# A helical minibinder for the lichenan-specific phosphotransferase IIB component

The starting design is a 71-residue minibinder of three helices, lying against the lichenan-specific phosphotransferase enzyme IIB component from Bacillota. All structures and outcomes here are computed, with no affinity measurements behind them.

Target sequence: MIKIMLACSAGMSTSLLVTKMQEAAKEKGVECEIWAISEVNLQSEIEKCDVLLLGPQVRYILSKAKDLAAPHGIPVEVINMMDYGRCNGKAVLERALELKK

Starting design: SNEFKKEIVEIYEYILERIDELEDEDELREFFDKNFDELFEIAEKNKDPELIKDLKEEKEEAIEQLIEEFN

The two are predicted to dock like this:
């Protein structure tokens, strides 16, 4: 089971994106745990995931997020802004699975 | 500080709400130039060259992806 955490600012589109990613995981037959947090909780939550994805609007924390993730071997990437804005859960999920490999 | 983070979030939310309203390449380039120039200004003001580099890459990637849709 792959644990995928999204960090972003509070917003309705993040909840929909998570739902779309969960639907895509079910369709692919991949066992995933997918959830979102506020970026302010990143330090306390980082150890819980296998892959960290950042919303484009919190891109400014990327360097800090990588520093927090590095001791745990967790890959960090900013979500493509087009996929985020369009709630393309399949594309976002596929990218997260690629980062794990 | 906290104000620059709020400005960045607001600009991104504006961009994300309107990316599907862009109807042609000229409109797309003008939209991204205008809105990313605001992000670049904030990043320069906060002396964050890594953010500037990341923003340039994101802008180019988004434009390329949208232009592919027009072809």

Binder helices 1 and 3 make most of the contacts. The target's Met81 is surrounded by binder Ile15, Leu16, Phe32, Phe36, Glu58 and Ala62, while the neighboring Met82 meets Ile19, Ala62, Gln65 and Leu66. Binder Tyr12 rests on the target's Pro56 and Gln57, and Lys5, Ile8 and Leu51 flank the target's Tyr60. Salt bridges join binder Glu58 to target Arg59, and binder Asp20 and Glu69 to target Arg86.

Each trial is compared with the reference, the best design up to that point.

## Trial 1: Leu66→Ile

Leu66→Ile is predicted to be harmless, with no clear gain, and is not kept. In binder helix 3, leucine packs against the target's Met82, whereas isoleucine, branching closer to the backbone, only grazes it. Binder Tyr12, Leu16 and Ile19 pick up contacts, while Ile8 and Leu51 leave target Tyr60 and Asp20 loses its salt bridge. These shifts may roughly cancel.

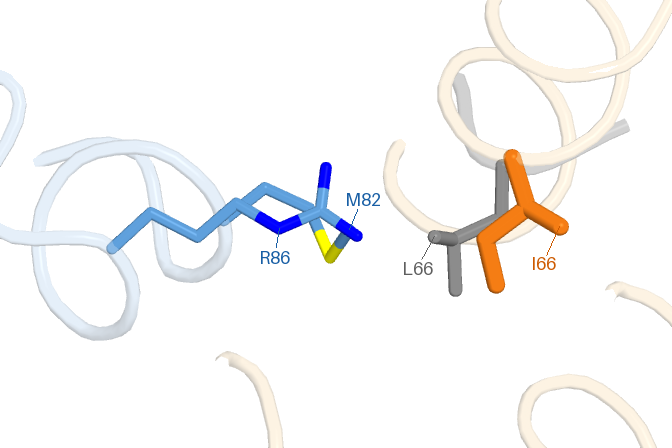
Leu66→Ile beside Met82 and Arg86, with the old side chain in gray, the new one in orange and target residues in blue. Throughout, dashed lines are the polar contacts of just the one model drawn; the text counts only contacts that most of the models share.

## Trial 2: Glu13→His

With Glu13→His, predicted affinity stays about level, and the reference stands. The glutamate in helix 1 only brushes the target's Ser9, and histidine finds no lasting partner, although binder Tyr12 gains contact with target Met81. In this design, position 13 seems to have little to lose.

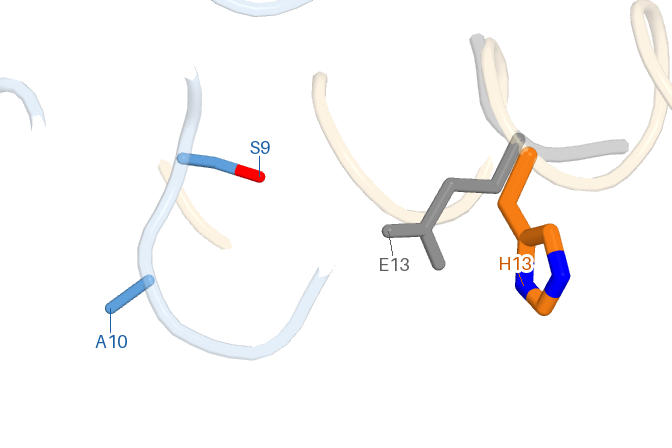
Glu13→His near target Ser9 and Ala10.

## Trial 3: Tyr12→Phe

Tyr12→Phe ranks lower and is dropped. Without its hydroxyl, this helix 1 ring still lies on the target's Pro56 and Gln57, and it also reaches Met81. Binder Leu16 and Ile19 gain contacts, but Ile8 leaves target Tyr60, Leu51 leaves Arg59, and the salt bridge from Asp20 to Arg86 breaks. Similar shifts cost nothing overall in trial 1, so the contacts offer no clear explanation.

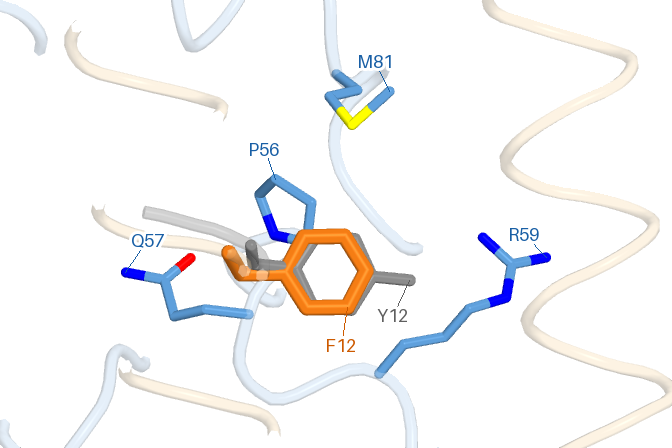
Tyr12→Phe with target Pro56, Gln57, Arg59 and Met81.

## Trial 4: Ile19→Phe

Ile19→Phe is predicted to stabilize the complex and becomes the reference. Isoleucine at this helix 1 position reaches only the target's Met82, while phenylalanine spans Met82, Gly85 and Arg86. Glycine has no side chain, so it probably leaves room for a ring to lie close to the target helix, beside the nonpolar stem of the arginine. Binder Leu16 also gains contact with target Pro56, and Asp20 now packs against Arg86.

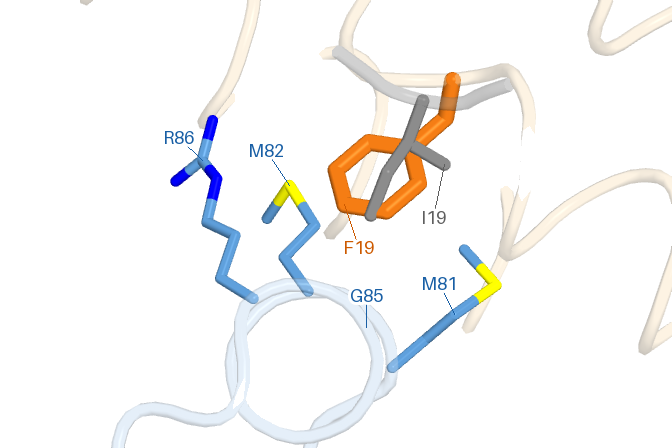
Ile19→Phe with target Met81, Met82, Gly85 and Arg86.

## Trial 5: Asp24→Ser and Glu58→Trp

Together, Asp24→Ser and Glu58→Trp make predicted affinity fall sharply, and both are discarded. Binder position 24 lies in a loop and has no stable target contact in either form. Glu58, in helix 3, packs against the target's Arg59 and Met81 and pairs with the arginine's charge. Tryptophan keeps the packing and adds Pro56, but cannot form the salt bridge.

Binder Asp54 pairs with Arg59 instead, while Ile8 and Leu51 lose target Tyr60. Added bulk and lost charge at position 58 are the likelier causes, though the loop mutation cannot be excluded.

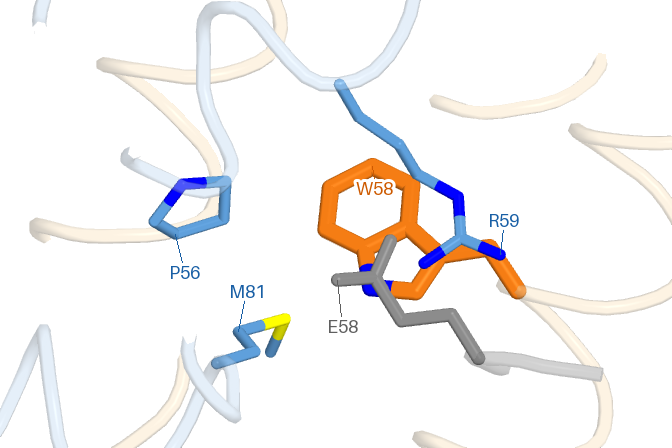
Glu58→Trp with target Pro56, Arg59 and Met81.

## Trial 6: Leu55→Phe and Glu58→Asp

The variant with Leu55→Phe and Glu58→Asp is inferior by the score, so the reference is unchanged. In helix 3, Leu55 just brushes the target's Arg59, and phenylalanine makes no lasting contact. Asp58 keeps the salt bridge to Arg59 but, one carbon shorter, no longer reaches target Met81. A hydrogen bond that the reference makes from binder Glu13 to target Gln57 also disappears. Length may therefore matter alongside charge at position 58, although Phe55 could share the responsibility.

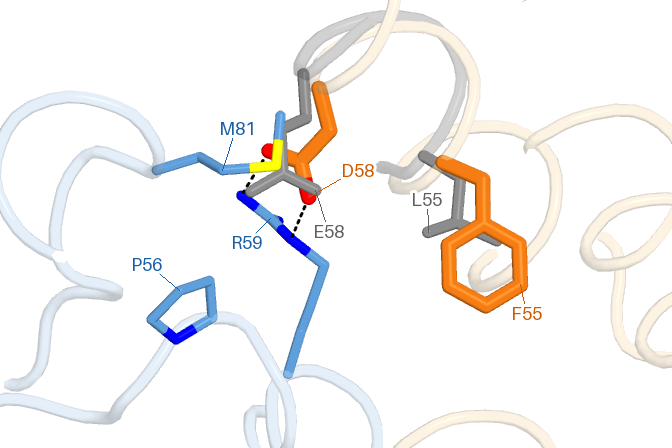
Glu58→Asp and Leu55→Phe near target Pro56, Arg59 and Met81.

## Trial 7: Glu58→Tyr and Glu61→Phe

Combining Glu58→Tyr with Glu61→Phe gives a design that ranks far lower and is set aside. The model cannot place this binder reliably, so its new contacts are unknown. In the reference, Glu58 engages the target's Arg59 and Met81, and Glu61 lightly touches Asn80. Replacing both acids with rings on one face of helix 3 removes a salt bridge and may crowd the interface.

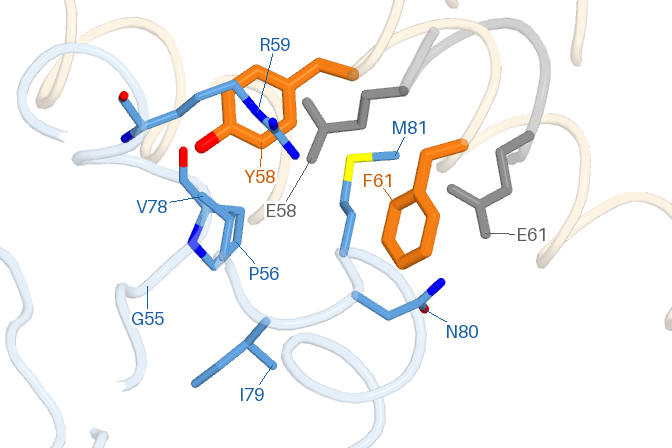
Glu58→Tyr and Glu61→Phe, laid onto the earlier design's pose, near target Pro56, Arg59, Asn80 and Met81.

## Trial 8: Asp54→Arg

Asp54→Arg is predicted to be harmful and is not retained. Both side chains at this helix 3 position pack against the target's Arg59, but arginine brings a positive charge close to the target's Lys66. Repulsion in this already basic region is a plausible cause. Helix 1 contacts change too: binder Phe4 gains target Tyr60, while Val9 and Glu13 lose their hold on target Gln57.

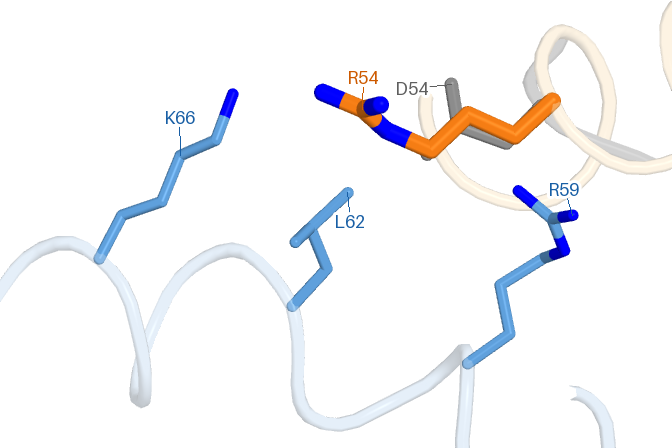
Asp54→Arg with target Arg59, Leu62 and Lys66.

## Trial 9: Ile8→Ala and Glu58→Ala

The pair Ile8→Ala and Glu58→Ala is predicted to destabilize the complex greatly, and neither goes forward. No dependable bound arrangement emerges. Alanine is probably too short to replace either Ile8 of helix 1 against the target's Tyr60 or Glu58 against Arg59 and Met81, and it has no charge to offer the arginine. The two effects cannot be separated.

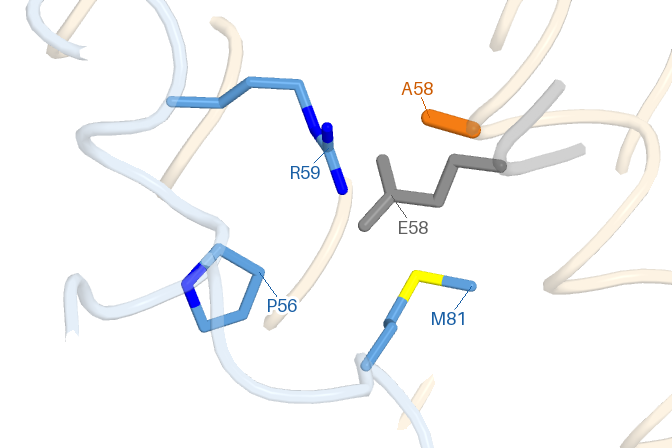
Glu58→Ala, laid onto the earlier design's pose, with target Pro56, Arg59 and Met81.

## Trial 10: Ile8→Met and Leu28→Thr

With Ile8→Met and Leu28→Thr, the design is superior by the score, and both mutations join Phe19 in the new reference. Methionine gives up the contact that Ile8 makes with the target's Tyr60, and binder Phe4, one helical turn away, takes up a place against that ring. Position 28, in helix 2, has no persistent target contact before or after.

The flexible methionine may let Phe4 settle on the tyrosine, or threonine may alter the binder's own packing. Neither mutation is tested alone, so the gain belongs to the pair.

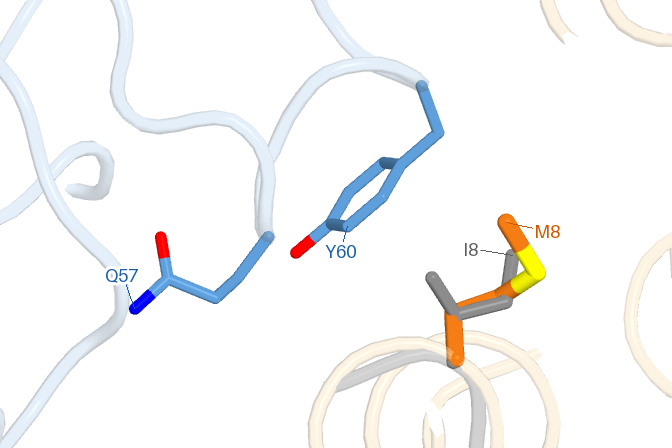
Ile8→Met near target Gln57 and Tyr60.

## Trial 11: Gln65→Glu

Gln65→Glu leaves the ranking essentially unchanged and is not adopted. The glutamine in helix 3 hydrogen-bonds to the target's Asn80 and packs against Met82. Glutamate, which can also accept a hydrogen bond, keeps the first interaction but loses the second. That bit of packing appears dispensable.

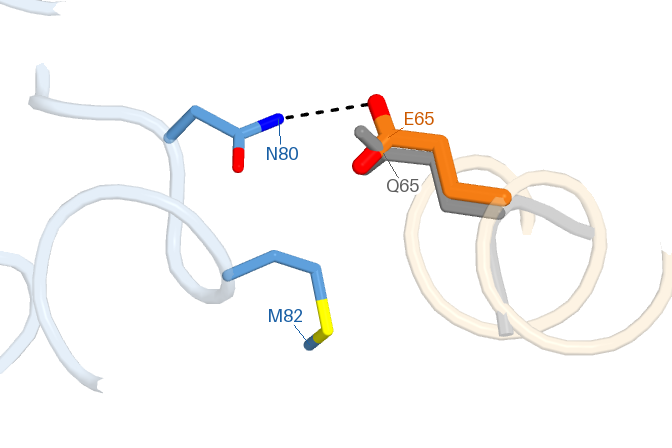
Gln65→Glu with target Asn80 and Met82.

## Trial 12: Asp33→Asn and Gln65→Glu

Asp33→Asn together with Gln65→Glu is predicted to be neutral, and the reference stays. Glu65 again holds the target's Asn80 and lets go of Met82. Position 33, in helix 2, has no regular target partner as either acid or amide. Since the result matches that of Gln65→Glu alone, the charge at position 33 seems to matter little.

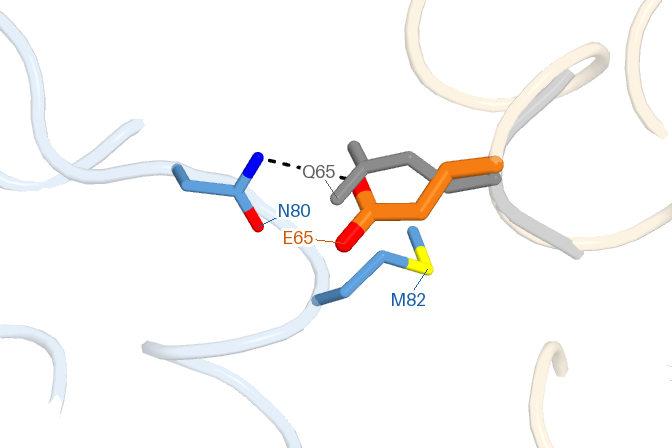
Gln65→Glu beside target Asn80 and Met82.

## Trial 13: Val9→Ala and Ile11→Val

Predicted affinity hardly moves with Val9→Ala and Ile11→Val, and neither is kept. Both shorten side chains in helix 1. Binder Val9 only skims the target's Ser9 and Gln57, a contact alanine loses, and position 11 has no lasting target contact in either form. Trimming them is probably tolerated because they supply so little of the interface.

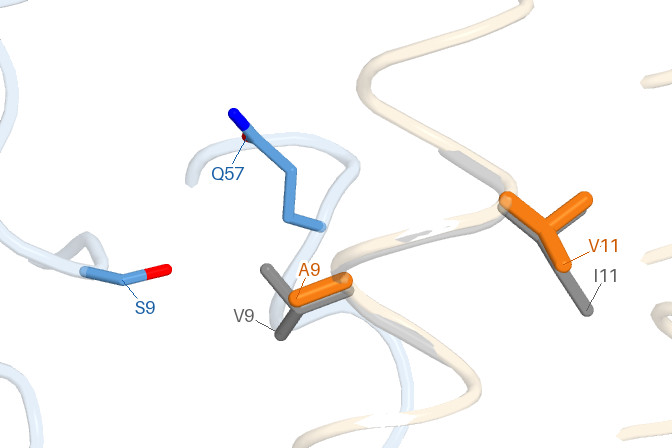
Val9→Ala and Ile11→Val near target Ser9 and Gln57.

## Trial 14: Leu51→Pro

Leu51→Pro is far inferior by the score and is discarded. Leucine in helix 3 packs against both Arg59 and Tyr60 of the target, and proline holds neither. Proline also lacks a backbone amide hydrogen and can distort a helix. Binder Phe32, over in helix 2, loses target Met81, which suggests that the disturbance spreads beyond the mutated site.

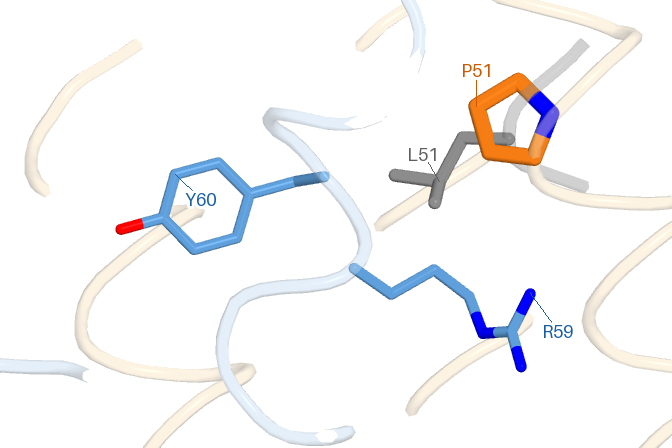
Leu51→Pro with target Arg59 and Tyr60.

## Trial 15: Leu16→Phe and Leu66→Tyr

Leu16→Phe with Leu66→Tyr is predicted to be very harmful, so both leucines stay. In helix 1, Leu16 fits among the target's Pro56, Gln57, Met81 and Tyr84, and phenylalanine trades Gln57 for Gly85. In helix 3, Tyr66 meets target Met82 as leucine does, and binder Ala62 gains Met81. These modest changes do not account for so large a drop. One or both rings may strain a closely packed region.

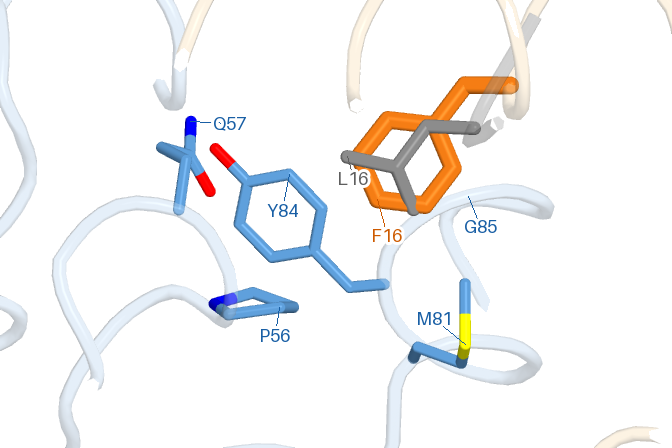
Leu16→Phe with target Pro56, Gln57, Met81, Tyr84 and Gly85.

## Trial 16: Tyr12→Phe

Tyr12→Phe, now made in the reference carrying Met8, Phe19 and Thr28, ranks lower and is not kept. Both rings pack against the target's Pro56, Gln57 and Met81, so the contacts leave the result unexplained. The agreement with trial 3 suggests that the hydroxyl is useful at this partly polar site, though no specific hydrogen bond is identified.

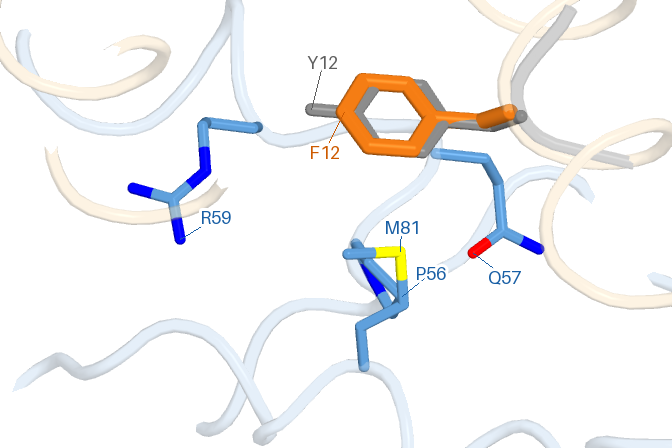
Tyr12→Phe beside target Pro56, Gln57, Arg59 and Met81.

## The final design

The best design is the reference from trial 10, carrying Ile8→Met, Ile19→Phe and Leu28→Thr. It ranks far higher than the start, and its interface is predicted with confidence.

Final sequence: SNEFKKEMVEIYEYILERFDELEDEDETREFFDKNFDELFEIAEKNKDPELIKDLKEEKEEAIEQLIEEFN

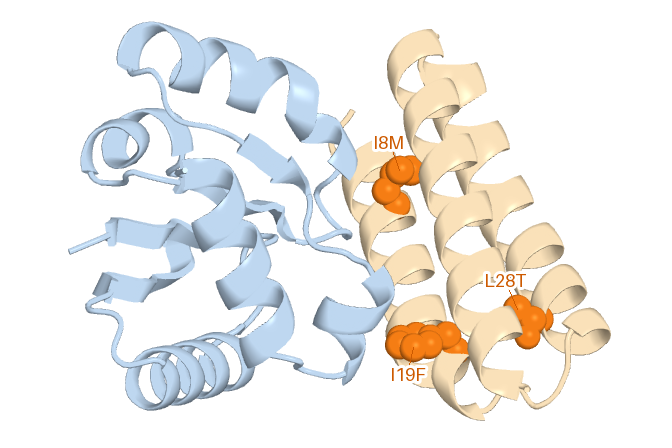
The final complex, with the target in pale blue, the binder in pale orange and the side chains that differ from the start as orange spheres.

## What this target wants from a binder

The predictions favor nonpolar cover for the target's two methionines. Binder Tyr12, Ile15, Leu16, Phe32 and Phe36 gather around Met81, while Phe19 and Leu66 lie on Met82. The clearest single gain is the ring at position 19, which extends over target Gly85 and Arg86. Tyrosine is preferred to phenylalanine at position 12. Target Tyr60 is held by binder Phe4, Lys5 and Leu51, in an arrangement that comes with the Met8 and Thr28 pair.

The target's arginines are matched by acids, with binder Asp20 and Glu69 at Arg86 and Glu58 at Arg59. Glutamate appears to suit position 58 because it supplies the charge and also reaches Met81. Every variant replacing it ranks lower, though each carries a second mutation. Binder position 65 can hydrogen-bond to target Asn80 as either glutamine or glutamate, and the substitutions tried at positions 9, 11, 13 and 33 make little difference.

The predictions disfavor arginine at binder position 54, proline at 51, and aromatic rings at 16 and 66 together. Larger side chains seem worth adding only where the target leaves room, as it appears to over Gly85.